Side-chain changes in a minibinder against a Nitrospirota response regulator

The site on this two-component system response regulator, from unclassified Nitrospirota, poses a mixed chemical problem: one helix exposes leucine and isoleucine among serine and several acidic residues. A binder has to cover hydrocarbon without stranding polar groups that would otherwise be in water.

Target sequence: MASDKDHSILIVDDEESICLLYQAELDDRGYSVRVQTDGTRAMEDIERFHPDLVILDIKMPGADGLEILDHIKSRFPDIDVILNSAYGSFRNEASARKADGYVIKSSDMTDLLKTIEKVLA

Starting 89-residue minibinder: NNRYKFIKKLLKNMMKYFVELYFKAKEKEEEDGDGEVIKKVEENYKEFLEYFLEAYKLLKQEDNDNFPEIIKLLQKMAKILKEMEKLLQ

Structure prediction before any mutation:
């Protein structure tokens, strides 16, 4: 779909290297990509930029991605959220099921890219 | 045009490899309880990312005059990757 080039994505993850890798790959695919490495400021960025999609880490210093997911769905229900976690154990938790997608964090973006396309379709 | 795509792909592959080595270093800390490897890797973390960002920015300008500087940045990134590999052996 031509709409992929119009979509905005916010990556919320305290590991800057992952953020920059993902940003570079998604930029090349035409997405408008912003990065937030401080999870405590995630809601501020969401309110300010109103992204179409948030790629959200669960475990961050000082912040819980599942709580951020709940806040996003409560306040901005039309923003899509993909959880991008190093841990598969959260996939079946009730709060994680509110997400539009769940992928295991990896330097290999195959699953994430497929999930992004599905969610934004 | 093909040169930019090739170097951009190389740059992203080097970042991908850096991420893989960084995760390996964190896994080693969890297994051994010894934080020396990850500590040394983290000393190069910010520097590697700065080289990546600068190289990527220069590539996006699509200015052939930038290639010598881009290559120099890639060489600095490669040196860091080699150091990380040695730490993880």
């Amino acid at each position: 779909m031509a709409s992929d080039k119009d979509h905005s994505i916010l990556i919320v993850d305290d590991e800057e290297s992952i953020c920059l890798l993902y940003q570079a790959e998604l930029d090349d695919r035409g997405y408008s990509v912003r990065v937030q490495t401080d999870g405590t400021r995630a809601m501020e960025d969401i309110e300010r930029f109103h992204p179409d999609l948030v790629i959200l880490d669960i475990k961050m210093p000082g912040a819980d991605g599942l709580e951020i997911l709940d806040h996003i769905k409560s306040r901005f229900p039309d923003i899509d959220v993909i959880l991008n976690s190093a841990y598969g154990s959260f996939r079946n938790e009730a709060s994680a099921r509110k997400a539009d997608g769940y992928v295991i964090k990896s330097s290999d973006m195959t699953d994430l890219l497929k999930t992004i396309e599905k969610v934004l379709a | 045009n093909n040169r930019y795509k090739f170097i951009k792909k190389l740059l992203k592959n080097m970042m991908k490899y850096f991420v893989e080595l960084y995760f390996k270093a964190k896994e080693k800390e969890e297994e051994d309880g010894d934080g020396e490897v990850i500590k040394k890797v983290e000393e190069n973390y910010k520097e590697f990312l700065e080289y990546f960002l600068e190289a990527y920015k220069l590539l996006k300008q699509e200015d052939n005059d930038n290639f010598p500087e881009i290559i120099k940045l890639l060489q600095k990134m490669a040196k860091i990757l080699k150091e990380m590999e040695k730490l993880l052996q």

All the complexes are modeled, so structures and binding outcomes alike are predictions, not measurements. Each candidate is made from the template, meaning the best design so far.

1. The first candidate changes binder L to Y at position 49, in helix 2. Benchmarked against the template, it ranks far lower for predicted binding. The leucine rests against target E16, S17 and L20, whereas the tyrosine variant cannot be placed reliably on the target. The ring may be too bulky here, although there are no contacts to check that against.

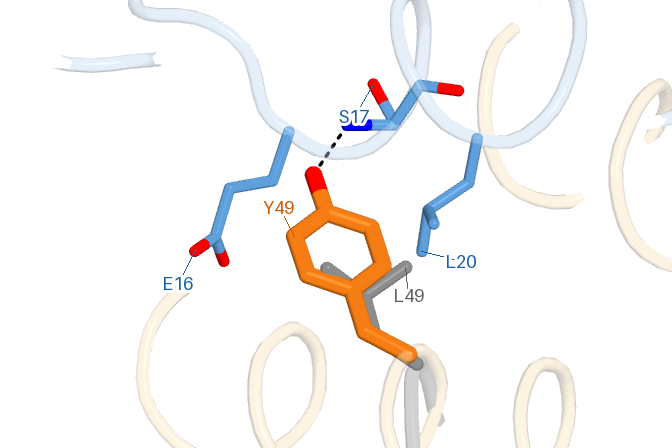
Binder L to Y at position 49, with the old side chain gray, the new one orange, and target E16, S17 and L20 blue. The close-ups each come from a single predicted structure, whose polar contacts are dashed; the description keeps to bonds found in a majority of the models.

2. Next comes L to A at position 49. In the model, this variant looks like a much worse binder than the template. Alanine reaches target E16 but neither S17 nor L20, and binder Y45 loses a hydrogen bond to target S17. A methyl group probably leaves this space underfilled, and the leucine stays.

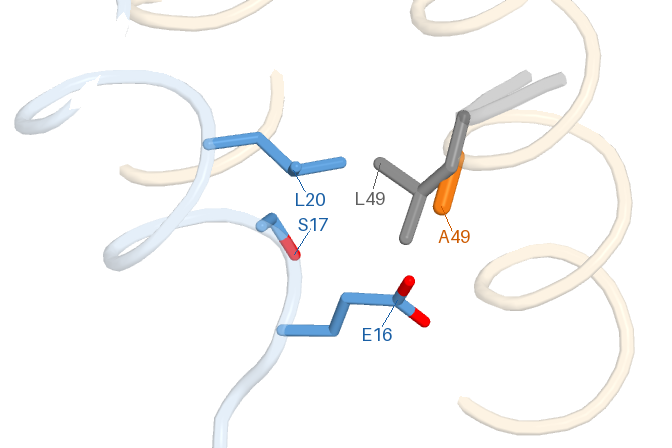
L to A at position 49, beside target E16, S17 and L20.

3. With M to L at position 15, in helix 1, the predicted association with the target seems to improve. Methionine touches target S17 and L21; leucine covers L20 and L21 instead. Matching a branched hydrocarbon to two leucines plausibly outweighs the hydrogen bond lost between binder Y56 and the backbone of target A24. This candidate becomes the template.

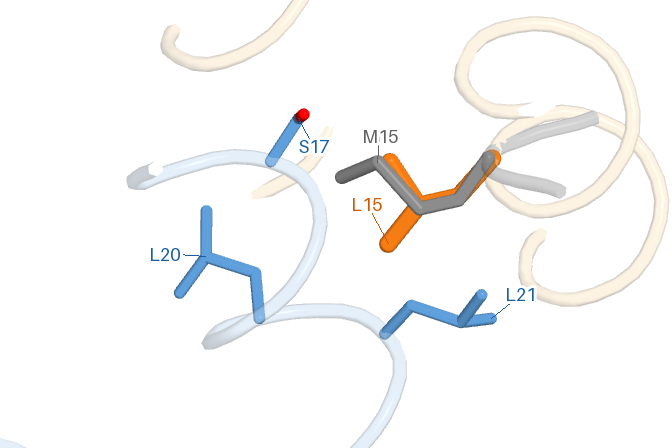
M to L at position 15, beside target S17, L20 and L21.

4. When introduced into helix 2, Y to R at position 56 has essentially no effect on computed binding. Tyrosine only grazes target A24 and D28, and arginine only grazes L20 and Q23. One marginal contact apparently replaces another, and the template keeps its tyrosine.

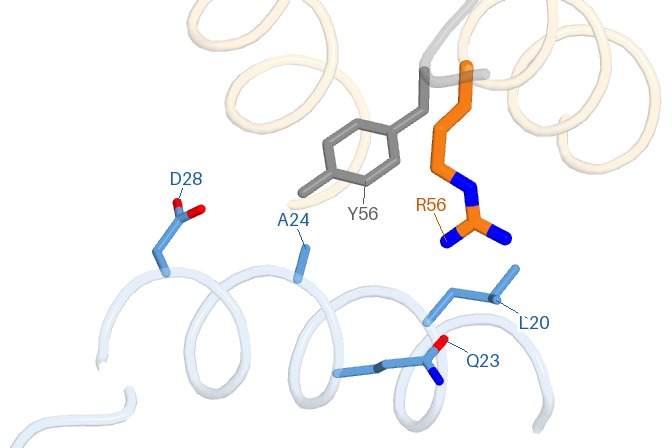
Y to R at position 56, with target L20, Q23, A24 and D28.

5. This candidate pairs K to E at position 8, in helix 1, with L to M at position 53, in helix 2. In terms of predicted binding, the pair presumably makes it far inferior to the template. Methionine preserves the contact with target L20. Glutamate, however, replaces a salt bridge to target D28 with a like charge, and binder K12 loses its bridge to target E25. Repulsion is the likelier cause, though this pair cannot separate the two substitutions.

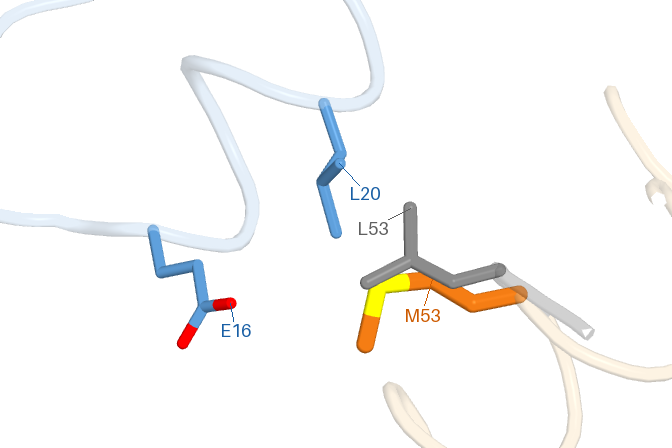
L to M at position 53, near target E16 and L20.

6. The substitution is now F to V at position 23, in helix 1. Set against the template, it ranks far lower for modeled binding. The phenyl ring spans target I18, K105 and S106, while valine holds no lasting contact. This patch seems to require a long reach.

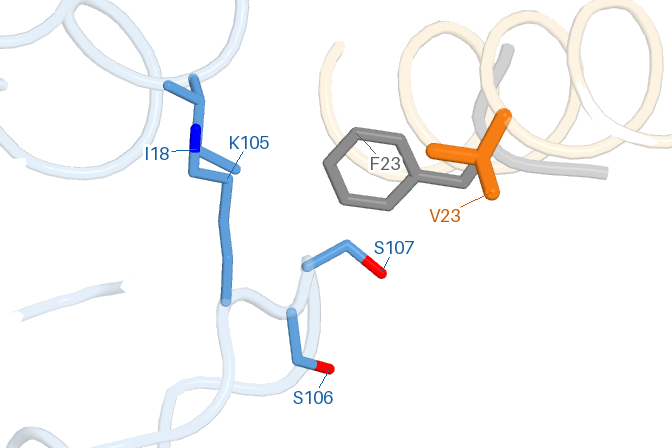
F to V at position 23, with target I18, K105, S106 and S107.

7. Taken alone, K to E at position 8 gives what looks, by prediction, like a much worse binder than the template. Again a carboxylate sits near target D28 and binder K12 lets go of target E25; binder L49 also slips off target L20. This substitution is thus enough for a large penalty, probably because repulsion disturbs the neighboring contacts.

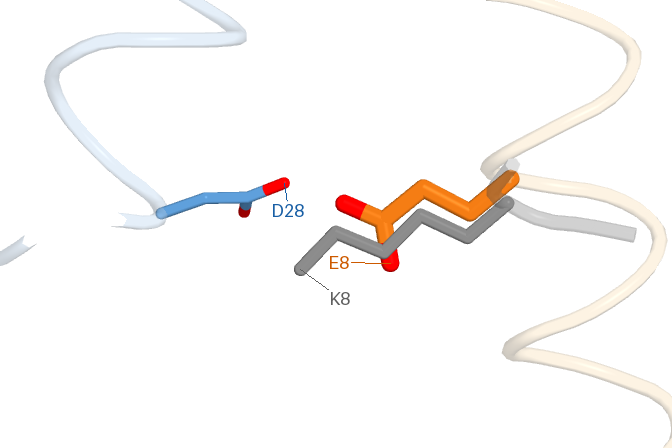
K to E at position 8, near target D28.

8. With R to L at position 3 and L to K at position 53, the computed association seems to improve. Neither residue at position 3, early in helix 1, engages the target. Binder K53 retains the contact with target L20 and adds a salt bridge to target E16. Lysine suits such a boundary, having a hydrocarbon stem and a charged tip, although its contribution is not isolated. Both substitutions enter the template.

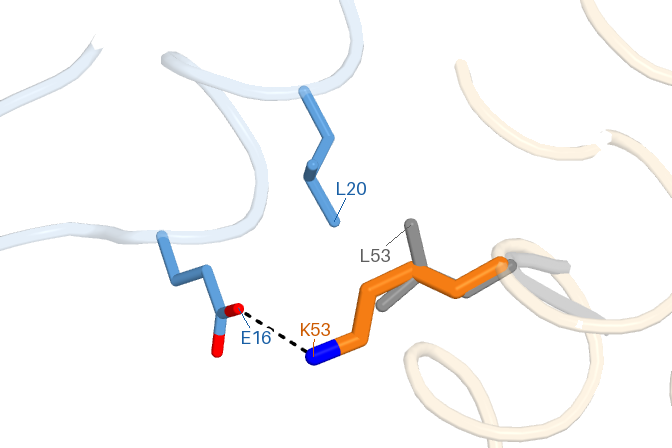
L to K at position 53, near target E16 and L20.

9. Four substitutions come together: K to R at position 16, V to M at 19 and K to E at 26, all in helix 1, and K to R at 53. Introduced into the template, they impair predicted binding. Binder R16 gains a salt bridge to target E25, binder M19 trades target S107 for I18, and binder R53 keeps the lysine's partners. But position 26 loses its bridge to target E15, and binder F23 leaves target K105 and S106. Those losses may outweigh the gains.

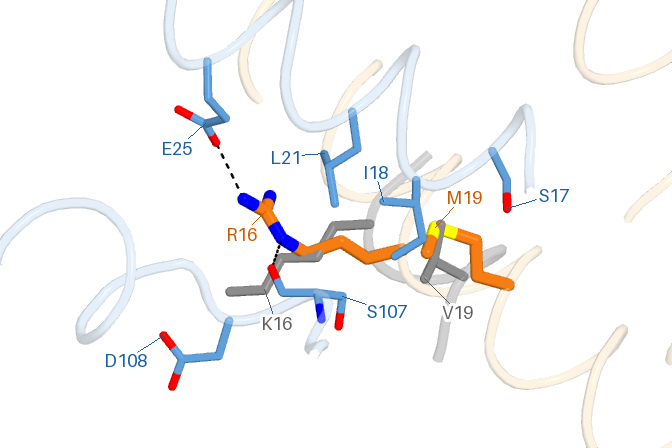
V to M at position 19 and K to R at position 16, with target S17, I18, L21, E25 and S107.

10. Here the changes are K to G at position 12, F to S at 18, L to F at 49 and F to M at 52. For modeled binding, they presumably leave the binder far inferior to the template. Glycine gives up salt bridges to target E25 and D28, serine loses target S17, and methionine only brushes target L20. Binder F49 keeps the leucine's partners. Glycine may also weaken helix 1, but the blame cannot be apportioned.

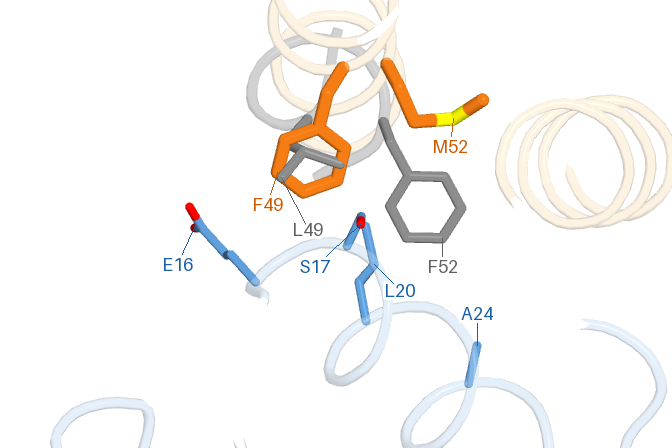
L to F at position 49 and F to M at position 52, with target E16, S17, L20 and A24.

11. This candidate carries L to P at position 15, F to D at 23, F to V at 52 and K to R at 53. Compared with the template, it ranks far lower for predicted binding. The original residues cover target I18, L20 and L21, among others; the variant has no trustworthy placement. Proline within a helix and a carboxylate facing hydrocarbon are both suspects, on general chemistry alone.

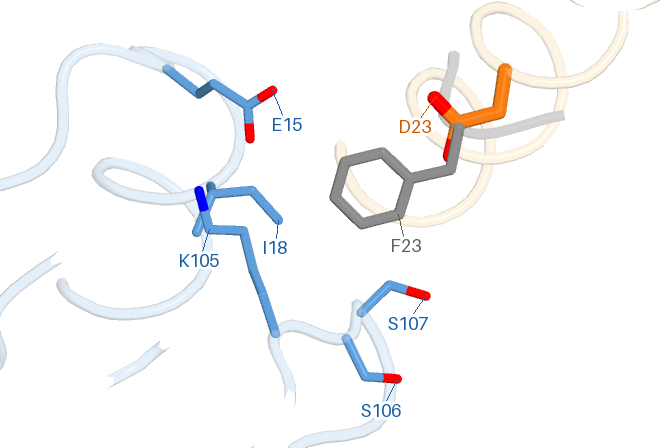
F to D at position 23, with target E15, I18, K105, S106 and S107.

12. Next are K to R at position 16, K to Y at 26, E to A at 30 and K to R at 53. The modeled variant looks like a much worse binder than the template. Binder R16 again bridges to target E25, but tyrosine forfeits the bridge to target E15, and binder R53 holds target E16 without covering L20. Alanine removes only a glancing contact with target Y87. Binder Y45 also loses a hydrogen bond to target S17, so the damage may be distributed.

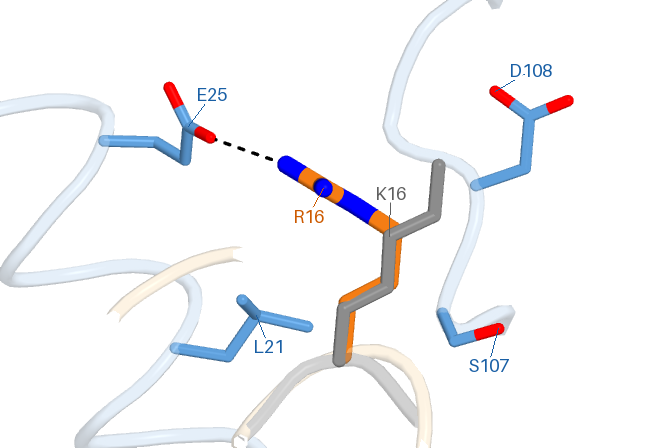
K to R at position 16, with target L21, E25, S107 and D108.

13. With K to V at position 16 and K to H at position 26, the predicted association seems to deteriorate sharply. Valine keeps target L21 but misses S107, and histidine, shorter than lysine and mostly neutral, drops the bridge to target E15. Losing binder K26 is common to this candidate and candidates 9 and 12, which suggests that its charge matters, though none changes it alone.

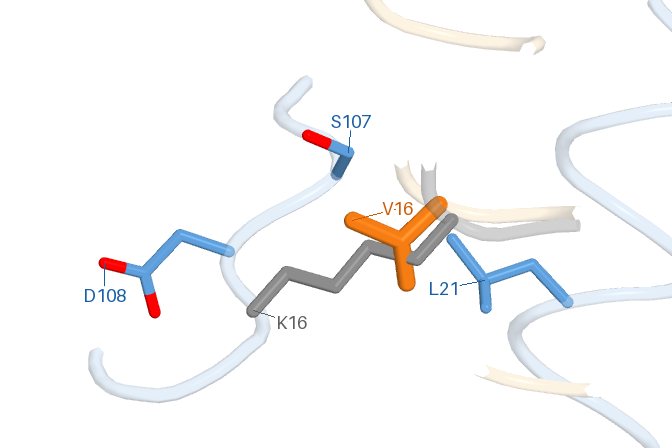
K to V at position 16, with target L21, S107 and D108.

14. This set comprises V to I at position 19, E to D at 20, K to Q at 28 and Y to R at 56. When introduced together, they improve computed binding. Isoleucine adds target I18 to the valine's S17, L21 and S107, and aspartate turns a faint contact with target S107 into a hydrogen bond. Position 28 stays off the interface. Binder R56 bonds to the backbone of target A24 and bridges to D27 and D28, while binder K8 loses its bridge to target D28. Since the same arginine is neutral in candidate 4, either its setting matters or the gain comes from the other changes. All four are carried forward.

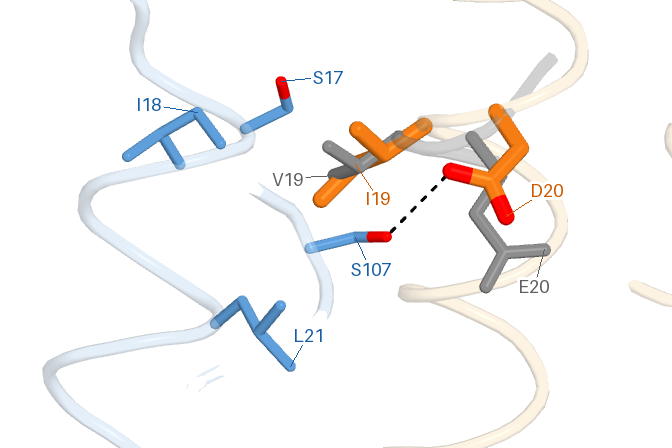
V to I at position 19 and E to D at position 20, with target S17, I18, L21 and S107.

15. In terms of predicted binding, F to I at position 23 with F to Y at position 52 presumably makes the binder far inferior to the template. Tyrosine still lies against target L20, but isoleucine loses the ring's contacts with target E15 and I18. The echo of candidate 6 points to position 23, although the new hydroxyl may contribute, and binder L49 also loses target L20.

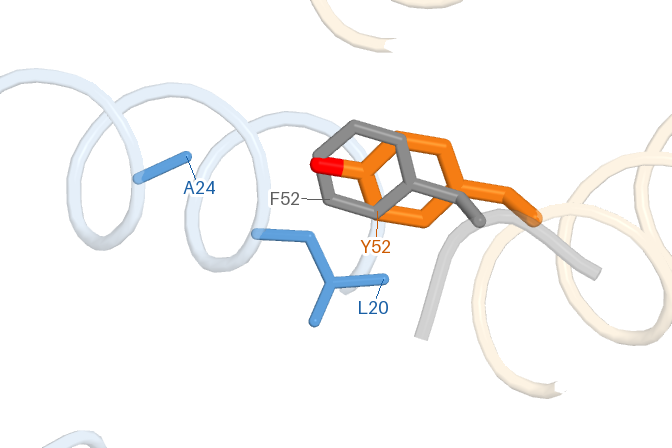
F to Y at position 52, near target L20 and A24.

16. This candidate combines L to M at position 15, I to Q at 19, D to E at 20 and K to R at 53. Benchmarked against the template, it ranks lower for modeled binding. Glutamine hydrogen-bonds to target S17 but abandons I18, L21 and S107. Methionine shifts from target L20 to S17, glutamate loses the bond to target S107, and arginine keeps the lysine's partners. The new polar contacts apparently do not repay the lost hydrophobic cover.

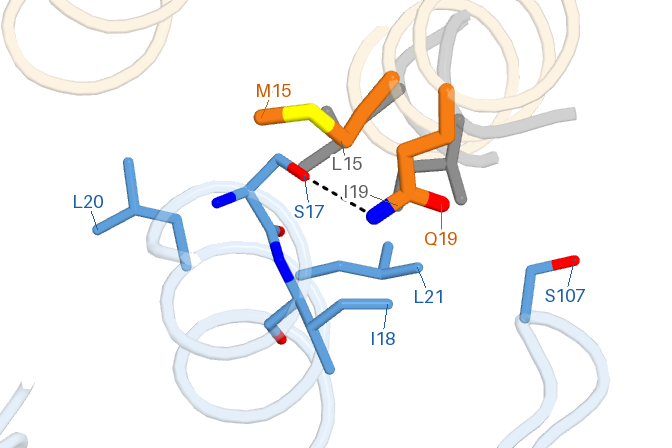
I to Q at position 19 and L to M at position 15, with target S17, I18, L20, L21 and S107.

17. The variant with K to R at position 8 looks, by prediction, like neither a better nor a worse binder than the template. Both side chains merely skim target D28 and both are positive, which probably explains the indifference. The template is unchanged.

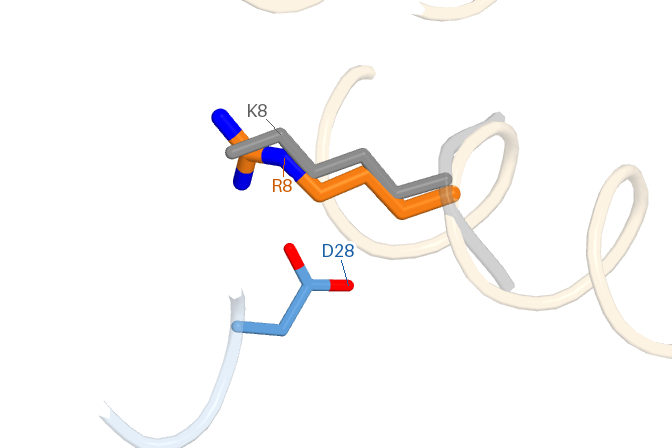
K to R at position 8, near target D28.

The best design overall is candidate 14, predicted to bind far better than the start, with a confidently modeled interface. Its new residues are L3, L15, I19, D20, Q28, K53 and R56.

Final sequence: NNLYKFIKKLLKNMLKYFIDLYFKAKEQEEEDGDGEVIKKVEENYKEFLEYFKEARKLLKQEDNDNFPEIIKLLQKMAKILKEMEKLLQ

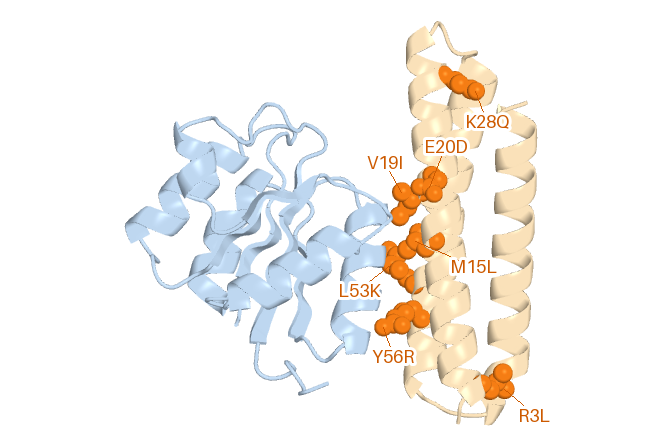
The final complex, with the target pale blue, the binder pale orange, and side chains that differ from the start as orange spheres.

The predictions favor a closely fitted hydrophobic center: binder L15, I19, L49 and F52 over target I18, L20 and L21, with the ring of binder F23 reaching target E15 and I18. Binder Y45 and D20 supply hydrogen bonds, to the target's E15 to S17 stretch and to S107 respectively. Around this center, they favor long, positive side chains facing the acids: binder K12 at target E25 and D28, binder K53 at target E16, and binder R56 and K60 at target D27. Lysines at binder positions 16 and 26 also seem worth keeping, although support for these charges comes from contacts and combined substitutions. The things to avoid are an acid at binder position 8, alanine or tyrosine at 49, a short branched residue at 23, and probably a polar residue at 19 or a helix breaker along the binding face.